Designing a minibinder against a DUF4145 protein

The target is a DUF4145 domain-containing protein from Actinomycetes, possibly one domain of a longer chain. Its site combines helices and loops, with an aromatic, hydrophobic patch beside an acidic stretch.

Target sequence: MMLRGRHVEQDGPMVLRGVRETSYYYPPYDYDCPSAPQLHARLSVTEDLIVAWNFGEIAPEVLLEELHTACELVLEELVNKRAKKLSFAQLIAAAAEAGLFHGAHDSEPSTTELLEDLKDLRKNVRHRAAEGARPWLEKRWEHVSVCLERLVRHVNEQNSQSPVTPR

The starting 89-residue minibinder: ELLTEKEAMRQFFSNMLEFKRAVRELRQMVRNGTGSDEEVLELFDKLKNEFIAKIREIERRYEDFDESDWDIAYEYIRELKEKLLEVMQ

Modelled complex:
Amino acid sequence: MMLRGRHVEQDGPMVLRGVRETSYYYPPYDYDCPSAPQLHARLSVTEDLIVAWNFGEIAPEVLLEELHTACELVLEELVNKRAKKLSFAQLIAAAAEAGLFHGAHDSEPSTTELLEDLKDLRKNVRHRAAEGARPWLEKRWEHVSVCLERLVRHVNEQNSQSPVTPR
Amino acid sequence: ELLTEKEAMRQFFSNMLEFKRAVRELRQMVRNGTGSDEEVLELFDKLKNEFIAKIREIERRYEDFDESDWDIAYEYIRELKEKLLEVMQ
Repeated sequence: MMLRGRHVEQDGPMVLRGVRETSYYYPPYDYDCPSAPQLHARLSVTEDLIVAWNFGEIAPEVLLEELHTACELVLEELVNKRAKKLSFAQLIAAAAEAGLFHGAHDSEPSTTELLEDLKDLRKNVRHRAAEGARPWLEKRWEHVSVCLERLVRHVNEQNSQSPVTPR
Repeated sequence: ELLTEKEAMRQFFSNMLEFKRAVRELRQMVRNGTGSDEEVLELFDKLKNEFIAKIREIERRYEDFDESDWDIAYEYIRELKEKLLEVMQ
């Protein structure tokens, strides 16, 4: 009946284990980020828009912009040690250099390639060259969603080394 | 009154997101030390029963809803409970 067609990373979020062969309609990854409340609030919007995308309720440029914003905010939290503004390209490079893209997987595309594509496509949308957004998102929205969840786990791990919430 | 397959899937996803967000709030209560383990688990059971009730409404309105869809719902309940238990211990 539902939740079919997921064909990306098999070591992804635990919430997907035991789900029967899924359709492209099943995306809700756990973006719980208690250590960064503003980011946490933004990621709830990200979850809503991923569902809306999968049900054909929003345009591809809307999801593309949201995914770019979410990734940018998560990378900023991970790598920007000062309040100095970094471009998305600089954030990608800094995260890669810090080893934050080491996965246990030989995924295609690599995380760097995925995020660079996202960057380039968002730039194209801003220049009214949005025709590539839909086919790319149809192919990659789930890769970005998994990437985002992995990066959020890094944010939480990084911040757990400073007292944020007592246990 | 009756739901198409797409409408049933959409409501199922919405109900899953609502449940997930409610459990996130419960996980935050645990992190903040608010409430005993017993109280937290009682609250989880209430959220679970609300989710199940919403899935029953989809089942009533979507004629092709079957046991495989319930399997997905119960697996999701299990996954969210595991995430709650991790924070409690």

All structures and binding effects here are model predictions, and experiments might show something different.

The starting binder laid its first helix across the site. The early turns covered the target's Phe55 and Val51, while later lysine and arginine side chains met the target's Asp30, Asp32, Glu47 and Asp48. Each variant was built on the best design so far and compared with it.

The first variant was K6H/F13A/E79S. Binder Lys6 had touched target Phe55 and hydrogen-bonded to its backbone, Phe13 had rested against target Tyr25, Tyr26, Val51 and Phe55, and Glu79 had no steady partner. Predicted affinity increased greatly, and all three substitutions were carried forward. The binder shifted, with His6 and Ala13 both against Phe55 and Ser79 still free. Removing the bulky ring may have let the helix settle better, though no substitution was tested alone.

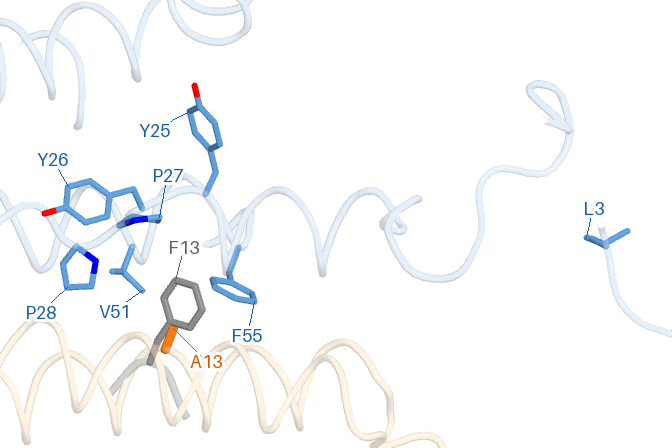
F13A near target Tyr25, Tyr26, Val51 and Phe55, with the old side chain gray, the new one orange and target residues blue. Each close-up shows one of several predicted models, with close polar atoms joined by dashes; the text counts only contacts that most of the models share.

R10Y replaced a binder arginine that lay against target Phe55 and formed a salt bridge with Glu57. This variant was far less likely to bind, by the model. The tyrosine touched Val51, Phe55 and Glu57, but the extra packing apparently could not replace the charge pair.

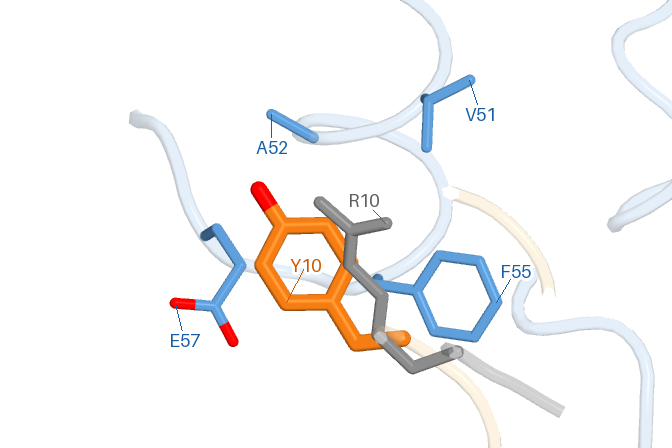
R10Y beside target Val51, Phe55 and Glu57.

M9K/R10Y/S79E repeated that substitution, restored the contact-free Glu79 and changed binder Met9, which had nestled among target Arg20, Tyr24 and Phe55. The combination was predicted to diminish binding sharply. Lys9 touched Tyr25 and Phe55, and Tyr10 again lacked the salt bridge. Since R10Y did badly alone, the lysine's share is unclear.

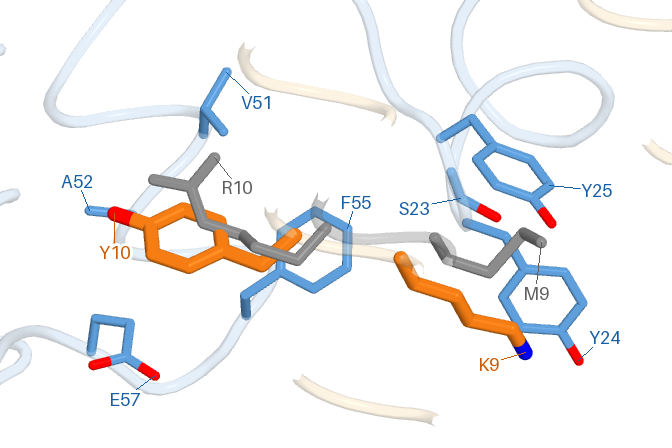
M9K and R10Y with target Tyr24, Tyr25, Phe55 and Glu57.

A13K lengthened binder Ala13, whose only partner was target Phe55. Predicted affinity decreased. The lysine reached Tyr24, Val51 and Phe55 and hydrogen-bonded to the Ser23 backbone, but burying a charge in this hydrophobic patch probably cost more than those contacts returned.

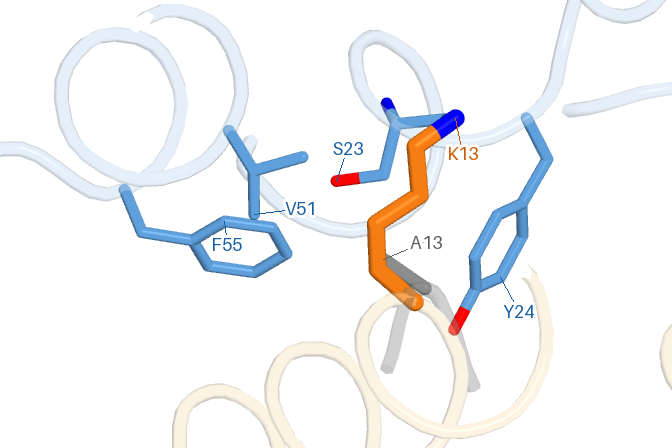
A13K among target Ser23, Tyr24, Val51 and Phe55.

In E5Y/L17E/R24L, binder Glu5 had grazed target Arg20 and Leu17 had touched Glu47, while Arg24 had paired with Asp30 and Glu47 and leaned on Asp32 and His40. The model made this variant much less likely to bind. Tyr5 found no steady partner, Glu17 sat near the like charges of Glu47 and Asp48, and Leu24 kept only Asp32. Binder Arg21 also lost its bridge to Glu47. Repulsion and lost charge pairs plausibly both contributed.

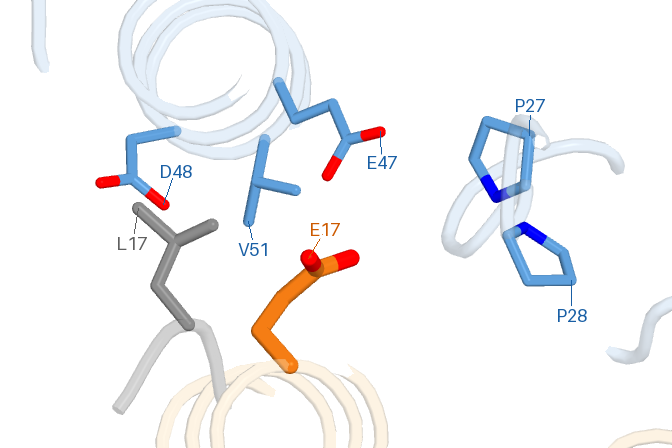
L17E near target Glu47, Asp48 and Val51.

F12K exchanged a binder ring that rested on target Tyr24 for a charged chain. Predicted affinity fell steeply. Lys12 made no lasting target contact, and the binder adopted a different pose, suggesting that the phenylalanine had helped hold the helix in position.

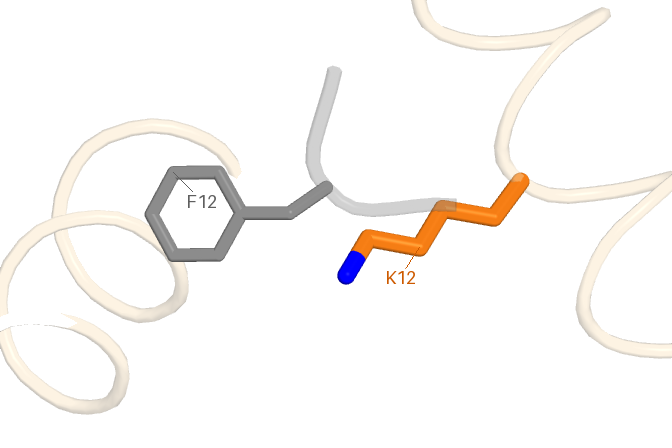
F12K, with the old binder laid onto the new pose and no target residue close enough to draw.

K20Q removed the charge from binder Lys20, which had formed a salt bridge with target Glu47 and a hydrogen bond to the Tyr29 backbone. It was predicted to boost binding and joined the best design so far. Gln20 kept the hydrogen bond and lay against Asp30. As the binder shifted, its Met16, Ile72 and Tyr76 gained contact with target Pro28, Tyr25 and Pro27, respectively. A better fit along this segment may have outweighed the lost salt bridge.

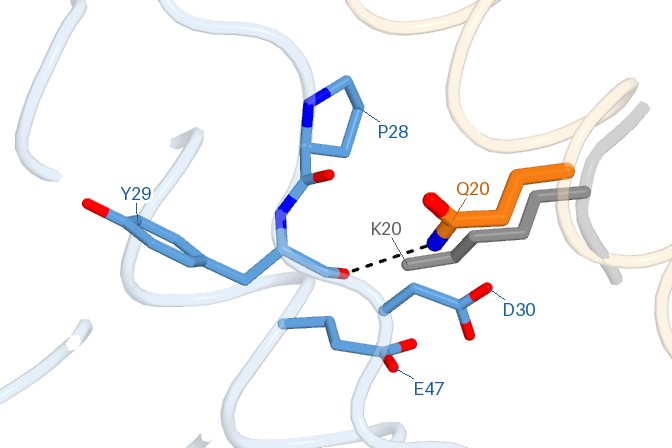
K20Q with target Pro28, Tyr29, Asp30 and Glu47.

M9P/R31H/S68A altered binder Met9, still among target Arg20, Tyr24 and Phe55, along with Arg31, which paired with Asp32 and touched Pro34, and Ser68, which had no steady contact. A large decrease in predicted affinity followed. Pro9 retained only Phe55, His31 lost its partners and Ala68 just brushed Arg20. Proline tends to disrupt helices, so that and the missing salt bridge are both possible causes.

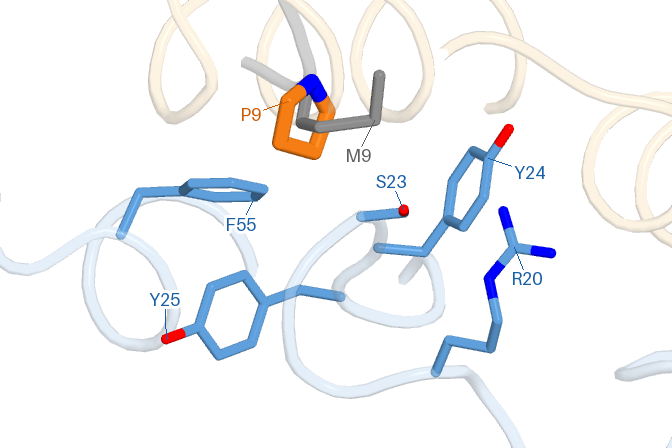
M9P near target Arg20, Tyr24 and Phe55.

R31A changed only binder Arg31, the partner of target Asp32 and Pro34. By the model, binding became far less likely. Alanine reached neither residue, which suggests that this charge pair mattered even at the edge of the site.

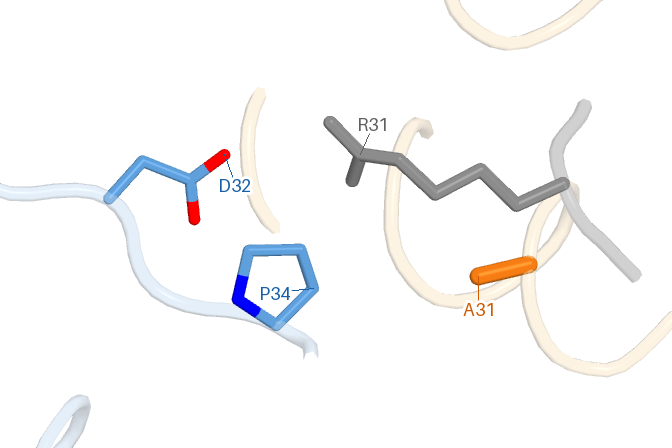
R31A opposite target Asp32 and Pro34.

Q20R put a positive charge back in place of binder Gln20, which touched target Asp30 and bonded to the Tyr29 backbone. It was predicted to diminish binding greatly. Arg20 of the binder kept those contacts, added a hydrogen bond to the Pro28 backbone and paired with Glu47. However, binder Met16 and Tyr76 came away from Pro28, so the longer side chain may have spoiled the surrounding fit.

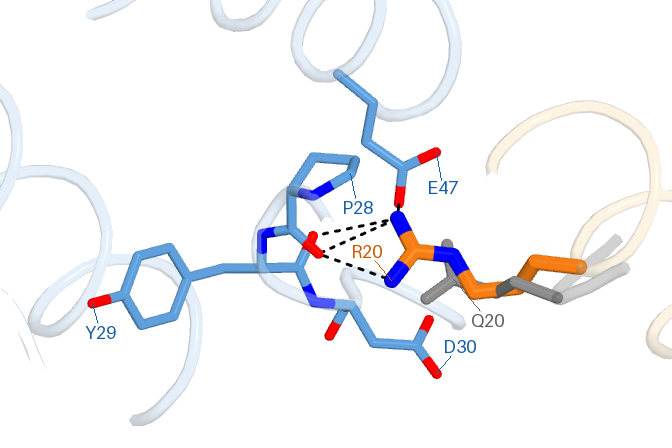
Q20R with target Pro28, Tyr29, Asp30 and Glu47.

M9F/Q20D/Y62W changed binder Met9 at the aromatic patch, Gln20 at the target's Tyr29 backbone, and Tyr62, which hydrogen-bonded to target Arg20. Predicted affinity dropped markedly. Phe9 touched only Phe55, Trp62 had no steady partner, and Asp20 lost the backbone bond and sat near Glu47. The Pro28 packing of binder Met16 and Tyr76 vanished too. Repulsion between the acids is a reasonable suspect, but was not isolated.

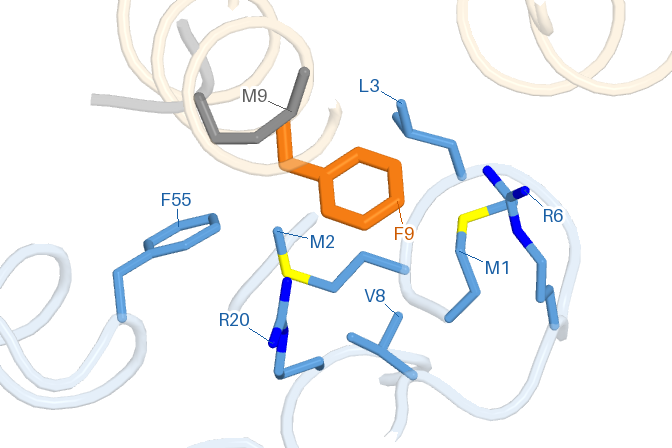
M9F near target Leu3, Arg20 and Phe55.

I72M swapped the third-helix isoleucine that touched target Tyr25 for methionine. The variant was less likely to bind, by the model. Met72 still touched Tyr25 in a shifted pose, so the contacts do not explain the decline.

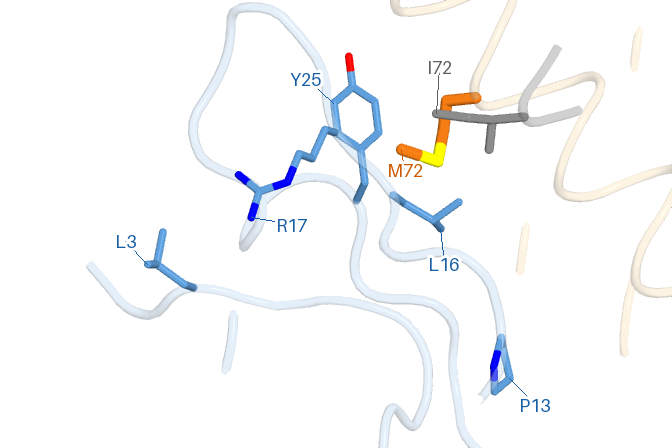
I72M beside target Leu3 and Tyr25.

R24D reversed the charge of binder Arg24, which bridged target Asp30 and Glu47 and lay against Asp32 and His40. Predicted affinity decreased drastically. The model could not place the binder reliably, leaving the new contacts unknown. An aspartate would presumably be repelled by the acids that had held the arginine.

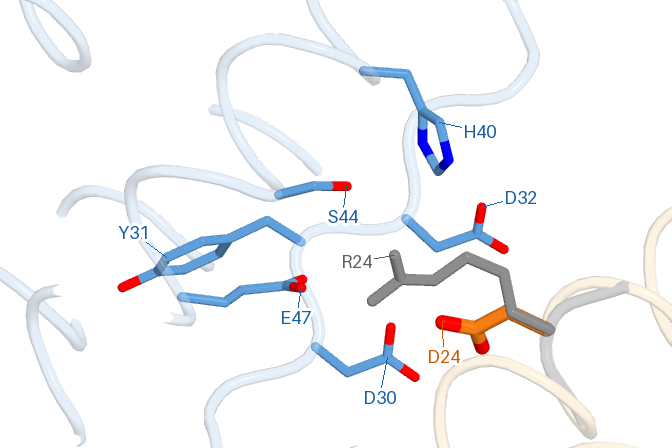
R24D laid onto the earlier design's pose, near target Asp30, Asp32, His40 and Glu47.

E5R/M9F/D66R involved binder Glu5, which touched target Arg20, Met9 at the aromatic patch, and Asp66, a loop residue without steady target contact. Predicted affinity was essentially unchanged, and the variant was not kept. Arg5 skimmed Thr22, Phe9 lay against Tyr25 and Phe55, and Arg66 stayed free. Position 9 seemed able to accept another hydrophobic residue, at least in this company.

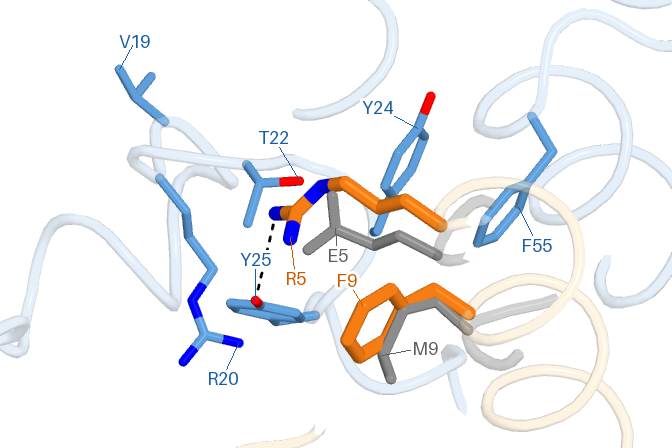
E5R and M9F with target Arg20, Thr22, Tyr25 and Phe55.

R27L replaced binder Arg27, which formed salt bridges with target Asp30 and Asp32. The substitution was predicted to diminish binding severely. Leu27 scarcely reached Asp32, and binder Tyr76 lost Pro27. A hydrophobic side chain probably had little to offer these carboxylates.

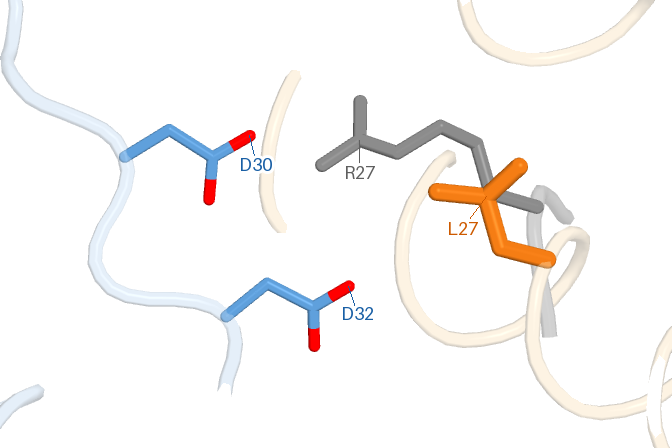
R27L opposite target Asp30 and Asp32.

R27Q put a neutral, polar residue in place of the same arginine. This variant was much less likely to bind, by the model. Gln27 only grazed Asp32, while binder Gln20 lost its backbone bond and Met16 and Tyr76 left Pro28. Together with the leucine result, this suggests that polarity alone could not replace arginine's charge and reach.

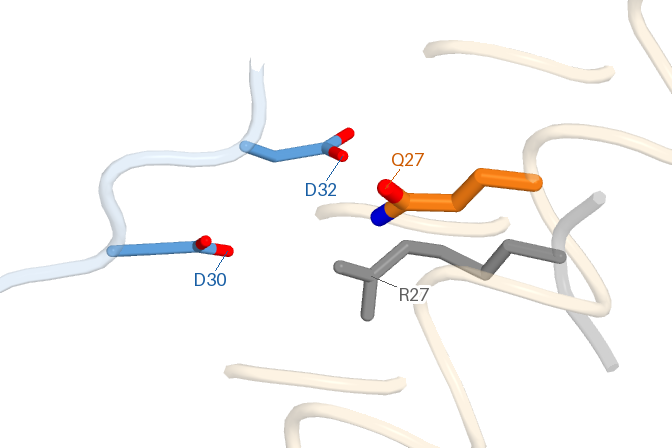
R27Q opposite target Asp30 and Asp32.

The best design overall carried K6H/F13A/K20Q/E79S. It had a confidently modelled interface and far higher predicted affinity than the start.

Its sequence: ELLTEHEAMRQFASNMLEFQRAVRELRQMVRNGTGSDEEVLELFDKLKNEFIAKIREIERRYEDFDESDWDIAYEYIRSLKEKLLEVMQ

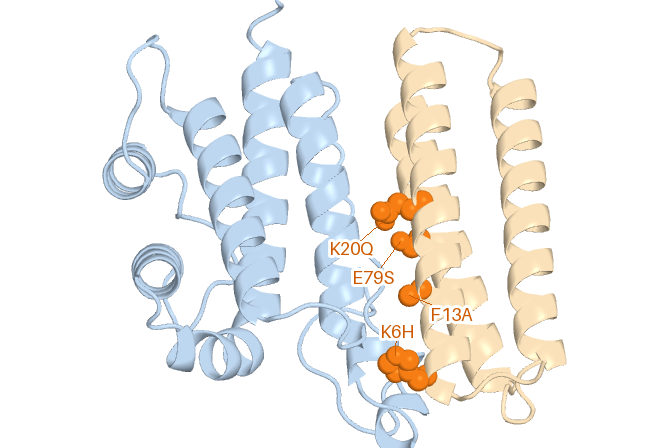
The final complex, with the target pale blue, the binder pale orange and side chains that differ from the start as orange spheres.

Against this target, the predictions favored positive charge at specific binder positions: Arg10 for target Glu57, Arg24 for Asp30 and Glu47, Arg27 for Asp30 and Asp32, and Arg31 for Asp32. Binder Arg21 and Lys83 also paired with target acids, though neither was varied. Position 20 was the exception, where a neutral glutamine bonded to the target's Tyr29 backbone did better than lysine or arginine.

Around target Tyr24 and Phe55, the predictions favored a small residue at binder position 13 and hydrophobic ones at 9 and 12. Isoleucine was preferred to methionine at 72, and the best design kept Met16 and Tyr76 against target Pro27 and Pro28. The changes to avoid, by the model, were removing the tested arginines, placing acids near target Glu47, and putting lysine at 12 or 13. Extra contacts did not help when they came with a poorly placed charge or a loss of nearby packing.